Interviewer: The target is a solute-binding protein family 3/N-terminal domain-containing protein from Chromobacterium.

Target sequence: MTALSAHGANESTLRCAPSGALYDYRWALLKLALDHTRPTGSPYRIDQVDSSRTTQSRLMAMMQAGALDVMALPPNPEREAHMRPIRVDILRGMLGYRVLLIRKSDAAWFQRLQPVDLKSKIKLGFNSQWADLAILQANGFQVVASPGYEGLFAMLDARRFDAFPRGLNEFSKELTQYGSRYPELAVDKTYAFFTPYPVYFWVRRGNEALARQIENGLNLALRDGSFKKLFIQYHQQEISLLKRENHRVLFLNNPMLPRQGADQDYSWWLPKSVKIERLP

Starting minibinder sequence: SEKEERKARLKGFMKTLKKLMKEAGVDPDDVEDEDDDDSSSSEYDQDEGEGQAASLLAYLKEVKTLSPLARRQLLQNVLRIVRREQRLVAAE

Co-folded model of the target and the binder:
């Protein structure tokens, strides 16, 4: 007999991935959700598994083998087939917002372009191995793809392409790191992209007890406002940036999703003045 | 085994992909493989592998509004993804 009794004298451990500072919010939200649903006196902790050199396919194998308890990742058909999602978008759509790094000298050109002209007149640059390349291509953009991440900033500066789409949590760090080398680079003030890009918690298929605890906890945190409070606490800088910018936001279909999230509420982070426009 | 099931699915993806590439006028032998870049470690930078290939092939079968250029670029991208997954499975 092993049970351990997972009685209240022993602390349960939930092993979670991915790890790193970019994911701290996801695990803070998991803790918030579980604090709403676990019995009083049932201690636990969340351990982030080092995932810095582990593919997402290997992380899924670890979960199936019992070495990983919770993942926080976007859906795809492989994850849908092998794991149990908790279908609450923990980033509330914000992961799908992309700004465009451009050359400062081209800002007026972008301002004069109409959305119908973007696919024919603008070349995007992107890494040839990144998942979002396919999203850009599926929406009809011309993309100059390169395997060299750092080289993409040099290529933008050298006019090899016209815009490099980057996430809200990425571009500030990149401008800080590369901006002195490439002082011409800036964020375009005219256009941004939005694509549906939900992030769910995932547990091992068959672990309905944990799945329901997380789901019920998220719903309780939503109802009592603590979910929104935590979201804003972690994403203040991104939300403040979006209030200062007045982008025309163009919708890109995400071919990885069976449905595009047409009815989602983005009001926690997207200013009311911003409309998401269809890409012609 | 799981390894053999993955090999079979990837082989099927390759057959579907080659058919679509032939219809689009793309020769798979003209598409170069690329080396991985170890510096690509962000939420937007993750390689999603076999699931991504499956989704993109389904999309390419149904999409009606892609320009010929965009379709060819996407097919080349999917080919690189499938080849990389086949190499990973073979190395296990």
């Amino acid at each position: 007999m092993t049970a351990l009794s997972a009685h209240g004298a022993n602390e349960s451990t939930l092993r979670c991935a991915p790890s790193g500072a970019l994911y701290d919010y996801r695990w803070a939200l998991l803790k918030l959700a579980l604090d709403h649903t676990r019995p009083t006196g049932s201690p636990y902790r969340i351990d982030q598994v080092d995932s810095s050199r582990t593919t997402q396919s290997r992380l899924m194998a670890m979960m199936q083998a019992g070495a990983l308890d919770v993942m926080a990742l976007p859906p795809n058909p492989e994850r849908e087939a092998h794991m149990r999602p908790i279908r609450v978008d923990i980033l509330r759509g914000m992961l799908g917002y992309r700004v465009l790094l451009i050359r400062k000298s081209d800002a007026a050109w972008f301002q004069r372009l109409q959305p119908v002209d973007l696919k024919s007149k603008i070349k995007l640059g992107f890494n040839s191995q990144w998942a979002d390349l396919a999203i850009l291509q599926a929406n009809g953009f011309q993309v100059v793809a390169s395997p060299g991440y750092e080289g993409l900033f040099a290529m933008l500066d050298a006019r090899r392409f016209d815009a490099f789409p980057r996430g809200l949590n990425e571009f500030s760090k990149e401008l800080t790191q590369y901006g002195s080398r490439y002082p011409e680079l800036a964020v375009d003030k005219t256009y941004a992209f939005f694509t549906p890009y939900p992030v769910y918690f995932w547990v091992r298929r068959g672990n309905e007890a944990l799945a329901r605890q997380i789901e019920n906890g998220l719903n309780l945190a939503l109802r009592d406002g603590s979910f929104k409070k935590l979201f804003i606490q972690y994403h203040q800088q991104e939300i403040s940036l979006l209030k200062r910018e007045n982008h025309r936001v163009l919708f890109l279909n995400n071919p990885m999703l069976p449905r595009q999230g047409a009815d989602q509420d983005y009001s926690w982070w997207l200013p009311k003045s911003v409309k998401i426009e269809r890409l012609p | 085994s799981e390894k053999e099931e993955r090999k079979a699915r990837l082989k099927g993806f390759m057959k579907t992909l080659k058919k679509l590439m032939k219809e689009a006028g793309v020769d798979p032998d003209d598409v170069e493989d690329e080396d991985d870049d170890d510096s690509s470690s962000s939420e937007y930078d993750q390689d999603e592998g076999e699931g991504q290939a499956a989704s993109l092939l389904a999309y390419l079968k149904e999409v009606k509004t892609l320009s010929p250029l965009a379709r060819r670029q996407l097919l080349q991208n999917v080919l690189r993804i499938v080849r990389r997954e086949q190499r990973l499975v073979a190395a296990e």

All structures and outcomes here are computed predictions, judged at the binding interface, rather than measurements.

The first step makes D36E, E48K, L66V and Q73M in the binder. What happens?

Designer: Binder L66 rests on target A138, while the other three only graze the target. The set is predicted to impair binding. No reliable bound structure emerges, so the cause is unclear.

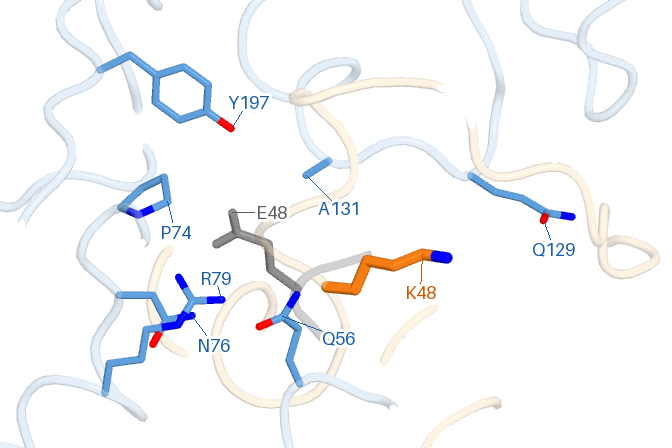
E48K near target Q56, R79 and A131, with the old side chain gray, the new one orange and target residues blue. In every panel, a dashed line is a polar contact in that particular model; the text counts only contacts that most of the models share.

Interviewer: What about Q52F with N77A?

Designer: Binder Q52 hydrogen-bonds to the target's A131 backbone and touches its M256; binder N77 lies against target L133 and bonds to Q137. The pair is strongly disfavored by the calculation, leaving no dependable placement. Neither replacement side chain can form those hydrogen bonds, which may be why.

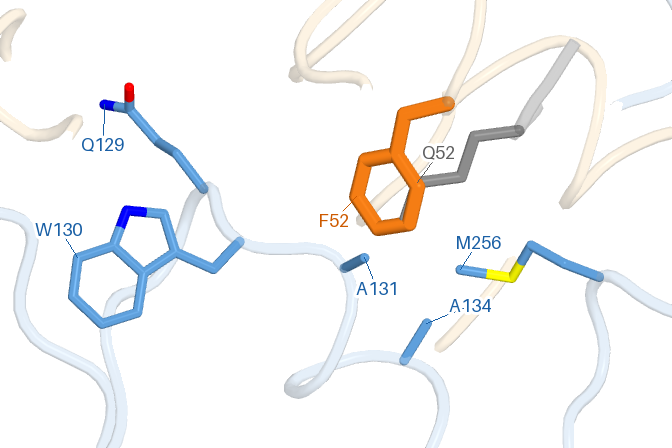
Q52F beside target A131 and M256.

Interviewer: And S39Y, E43W, Y44K and L74V?

Designer: Binder S39 and E43 hardly engage, but Y44 sits against target L95, R98, G167 and E170, and binder L74 against target A134, Q137 and A138. These mutations are expected to reduce affinity. The resulting geometry is uncertain, though losing the ring at 44 or shortening the leucine could cost packing.

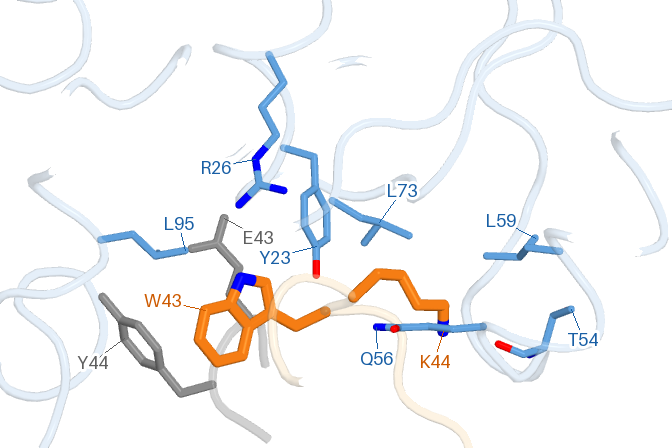
Y44K and E43W laid onto the earlier pose, near target Y23, R26 and L95.

Interviewer: How do Y44S, Q46E, D47Y and A58R fare?

Designer: Besides its packing, binder Y44 bonds to the target's L95 backbone. Binder Q46 bonds to target Q56, which binder D47 only brushes, and A58 has no stable partner. The combination is predicted to improve binding and becomes the parent sequence.

Binder E46 now forms a salt bridge with target R26. Binder Y47 nestles against target P74, N76, Y197 and M256 and bonds to N254. The binder's S44 backbone bonds to target E170, while its R58 stays unengaged. The charge pairing and broad aromatic contact plausibly drive the gain, but no mutation is isolated.

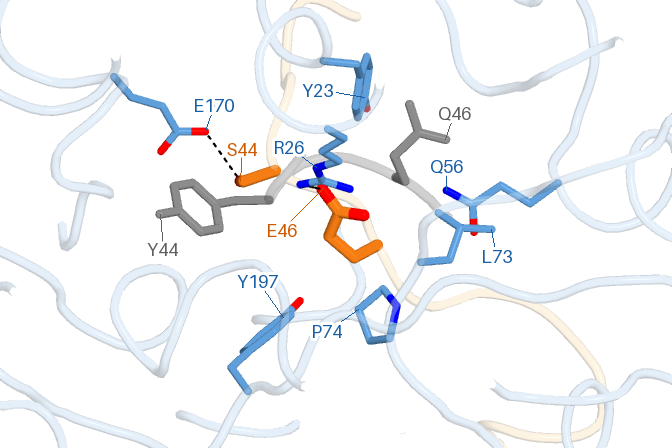
Y44S and Q46E with target R26, Q56, P74 and E170.

Interviewer: On that parent sequence, what do Y59M and L69I do?

Designer: Binder Y59 lies against target A138 and P255, bonding to the A138 backbone; binder L69 touches target Q142. The pair is expected to reduce affinity sharply. Methionine keeps the packing without the hydrogen bond, and isoleucine makes no lasting contact. Either loss could matter.

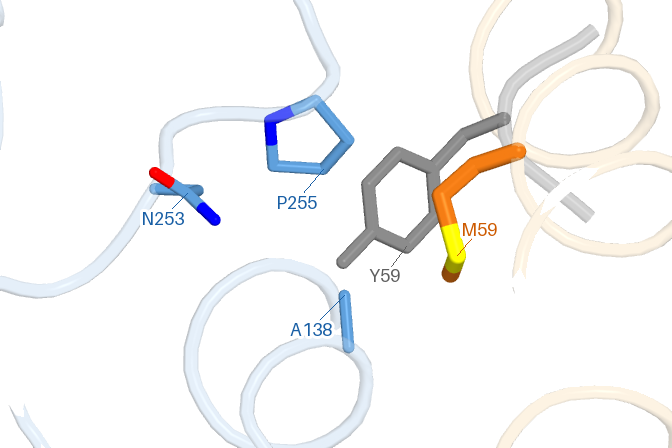
Y59M beside target A138, N253 and P255.

Interviewer: Next, E34D and L74A?

Designer: Binder E34 bonds to target S128, and binder L74 covers the target helix at A134, Q137 and A138. This step is heavily disfavored by the calculation. There is no trustworthy pose, but both side chains shorten and may fall short of their partners.

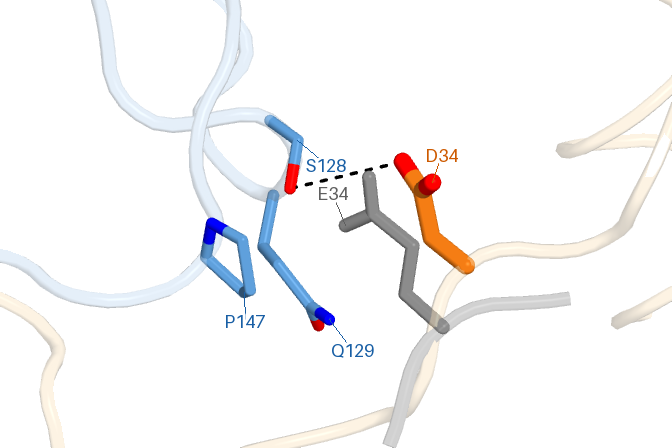
E34D near target S128, Q129 and P147.

Interviewer: What comes of S42F and Y47D?

Designer: Binder S42 touches target W130, while binder Y47 fills the patch around target P74 and M256. The mutations are predicted to impair binding severely. Phenylalanine adds target Y149 and aspartate pairs with target R79, but most of the tyrosine's packing disappears. Binder D45 also takes over target R26 from binder E46. The new contacts seem a poor trade for the ring.

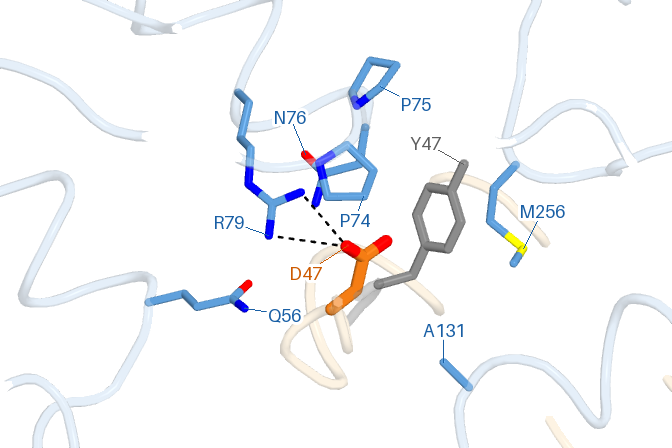
Y47D among target P74, N76, R79 and M256.

Interviewer: And S55P together with L69I?

Designer: Binder S55 touches target M256, and binder L69 meets target Q142. This pair is expected to enhance affinity greatly, and both join the parent sequence. Proline reaches target P77 as well as M256, while isoleucine only skims Q142. Since L69I also appeared in a losing step, the proline's nonpolar ring is the likelier contributor, though it is not tested alone.

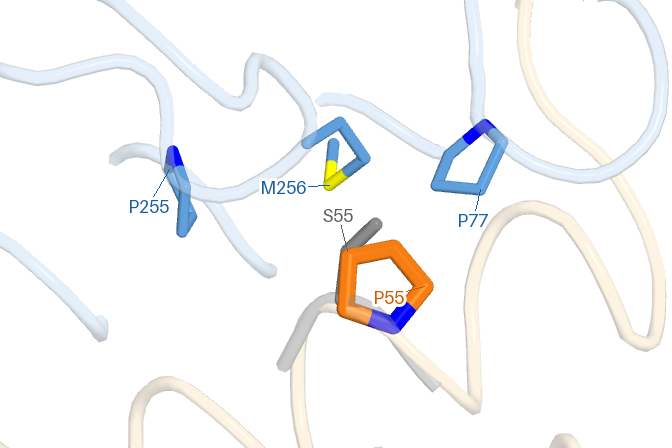
S55P beside target P77, P255 and M256.

Interviewer: How about E34S and E43K?

Designer: Binder E34 bonds to target S128. Binder E43 now contacts target L22, L95, N169 and E170, hydrogen-bonding to N169 despite the nearby negative charge of E170. The step is disfavored by the calculation. Serine keeps the S128 bond, but the binder shifts, lysine finds no steady partner, and binder S42 loses target W130 and E170. The charge reversal probably unsettles this loop.

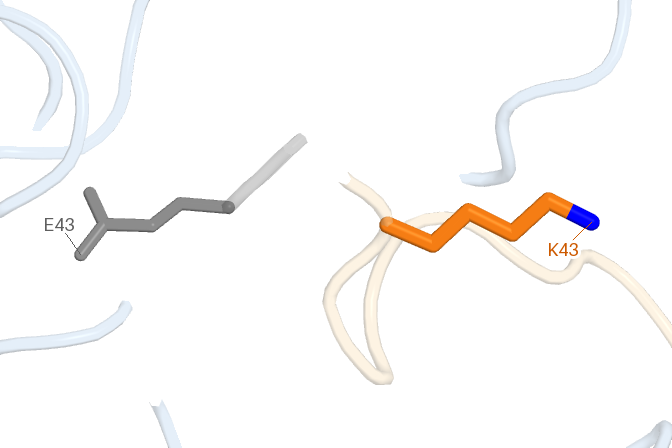
E43K, with the old binder laid onto the new pose and no target residue close enough to draw.

Interviewer: What happens with E43V and Y59A?

Designer: Binder E43 has those same contacts, and Y59 spans target A138 and P255. The pair is predicted to impair binding substantially. Valine retains much of the packing but loses target N169, while alanine scarcely reaches P255. Removing the tyrosine's ring and hydroxyl may explain much of the cost.

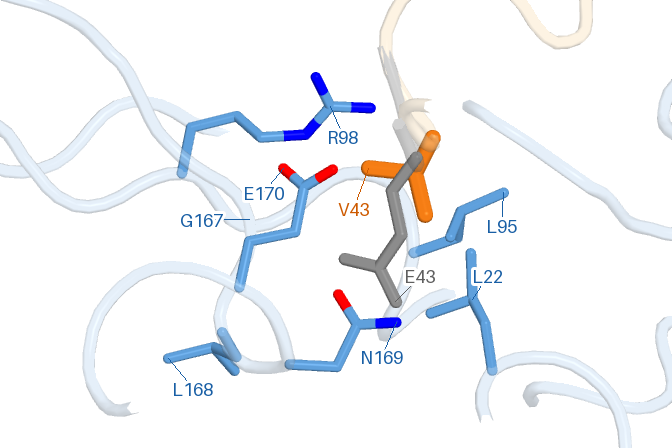
E43V among target L22, L95, N169 and E170.

Interviewer: And S42H with E48L?

Designer: Binder S42 touches target W130 and bonds to E170; binder E48 just grazes target Q56. These are expected to reduce affinity markedly. Histidine adds target Y149 but drops the E170 bond, and leucine settles on target Q129, W130 and A131. Neighboring loop contacts rearrange, yet the contacts do not clearly explain so large a loss.

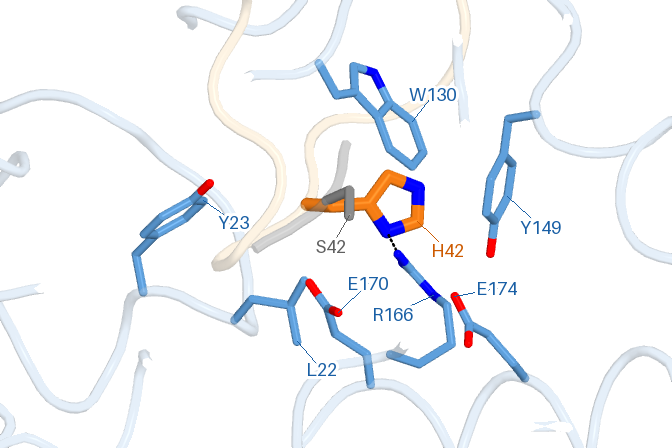
S42H near target W130, Y149 and E170.

Interviewer: What do Q52R and A70S bring?

Designer: Binder Q52 rests on target A131 and M256, and binder A70 on target G140. The pair is strongly disfavored by the calculation. Those contacts persist, and serine adds a bond to the G140 backbone. Binder E43 loses its packing against target E170, but the reason remains unclear.

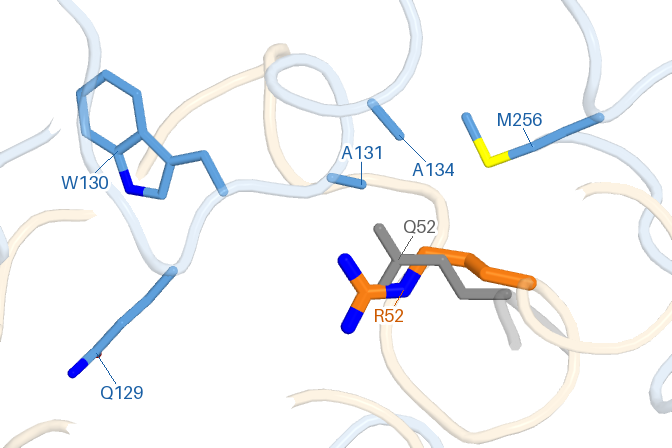
Q52R beside target A131 and M256.

Interviewer: Consider E43L, A70S, Q73H and L74Y.

Designer: Binder E43 bonds to target N169, while binder A70, Q73 and L74 line the target from A134 to V143. The set is predicted to impair binding greatly, and no convincing complex results. Lost hydrogen bonding or crowding by the larger tyrosine could contribute.

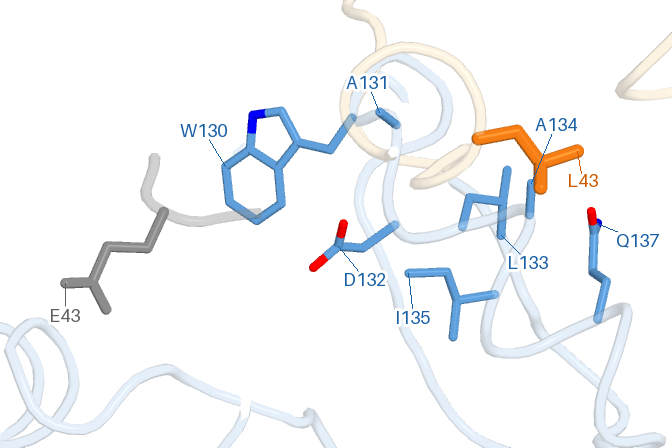
E43L laid onto the earlier pose, with target W130, D132 and L133.

Interviewer: How do D45N, Y47W, P55A and N77R turn out?

Designer: Binder D45 contacts target W130 and A131, binder Y47 and P55 share target M256, and binder N77 bonds to target Q137. The combination is expected to reduce affinity steeply. Positions 45 and 55 keep their partners. Tryptophan packs broadly but lacks the bond to target N254, and arginine leaves target L133 and Q137 for the S128 backbone. Those altered polar contacts may be responsible.

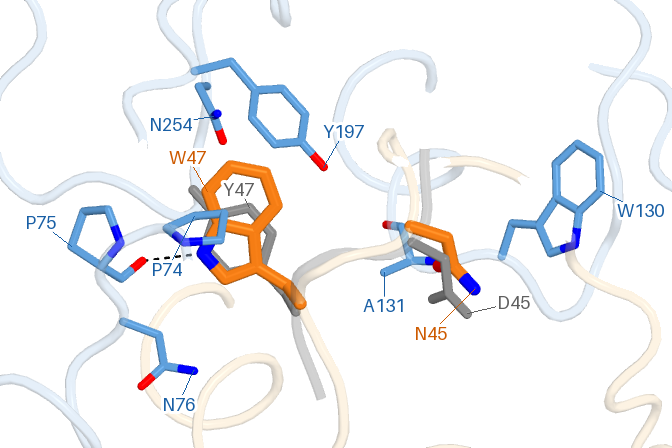
Y47W and D45N with target P74, W130, A131 and N254.

Interviewer: What about G51K and L56A?

Designer: Binder G51 sits lightly by target N76, P77 and E78; binder L56 presses against target A134, P255 and M256. This step is heavily disfavored by the calculation, with no reliable placement. It may sacrifice both glycine's backbone freedom and leucine's hydrophobic bulk.

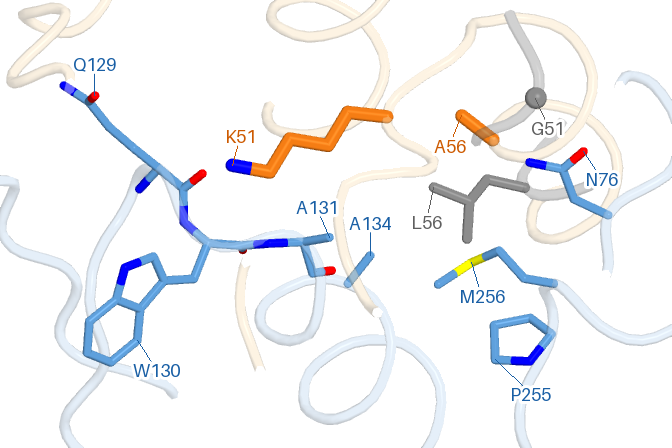
G51K and L56A laid onto the earlier pose, near target N76, A134, P255 and M256.

Interviewer: And D37E with E48G?

Designer: Both are peripheral: binder D37 brushes target Q129 and P147, and binder E48 brushes target Q56. The pair is favored by the calculation and enters the parent sequence. The longer E37 rests on target P147, while glycine makes little contact. Binder E43 gains a salt bridge to target R26, and binder E46 a bond to target Y23, though some other loop contacts lapse. Glycine may let the loop settle differently.

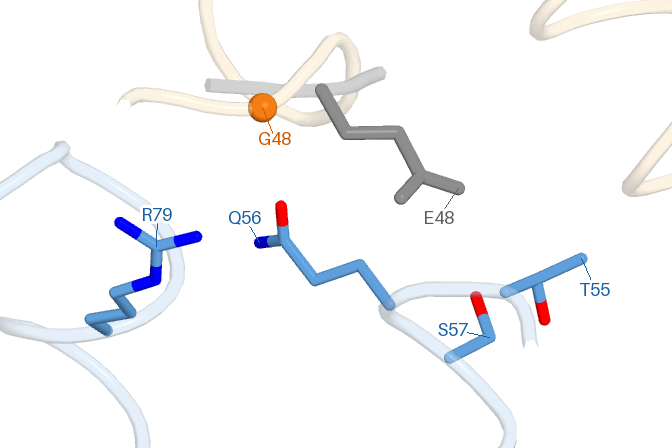
E48G near target T55, Q56, S57 and R79.

Interviewer: What follows from E37Y and Y59I?

Designer: Binder E37 touches target P147, and binder Y59 still holds target A138 and P255. The mutations are predicted to impair binding sharply. The new tyrosine only grazes target Q129, and isoleucine keeps P255 alone. Every replacement at binder 59 loses the bond to target A138, suggesting it matters, although each comes with another mutation.

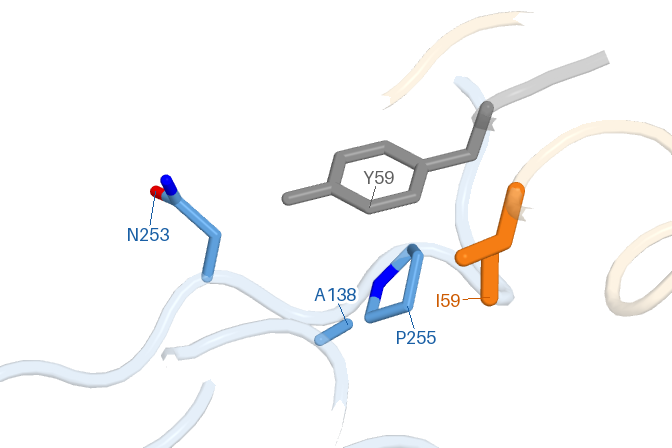
Y59I beside target A138, N253 and P255.

Interviewer: Which design comes out best overall?

Designer: The one carrying D37E, Y44S, Q46E, D47Y, E48G, S55P, A58R and L69I. Together these are expected to enhance affinity greatly over the start, and the interface is confidently predicted.

Final sequence: SEKEERKARLKGFMKTLKKLMKEAGVDPDDVEDEDDEDSSSSESDEYGGEGQAAPLLRYLKEVKTLSPIARRQLLQNVLRIVRREQRLVAAE

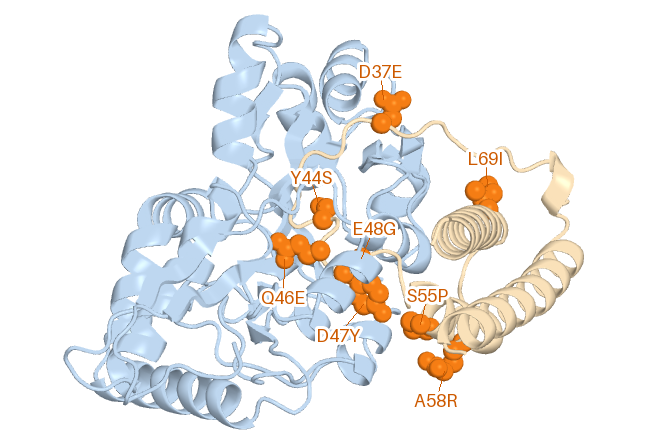
The final complex, target pale blue and binder pale orange, with side chains that differ from the start as orange spheres.

Interviewer: So what does this target want from a binder?

Designer: The predictions favor an acidic loop followed by helices offering nonpolar contacts, though grouped mutations make each preference an inference. In the binder's loop, they favor glutamates at 43 and 46 to pair with target R26, small serines at 42 and 44 near target W130, and tyrosine at 47 against target N76, Y197 and M256. Glutamate at 37 and glycine at 48 are favored together.

On the binder's helices, they favor proline at 55 and leucine at 56 around target M256, tyrosine at 59 to bond with the target's A138 backbone, and leucine at 74 and asparagine at 77 beside target Q137.

They argue against trimming binder 56, 59 or 74, putting rings at 42, or replacing the binder's E43, Y47 or Q52. Added contacts alone are a poor guide, since several variants gain them and are still predicted to bind much more weakly.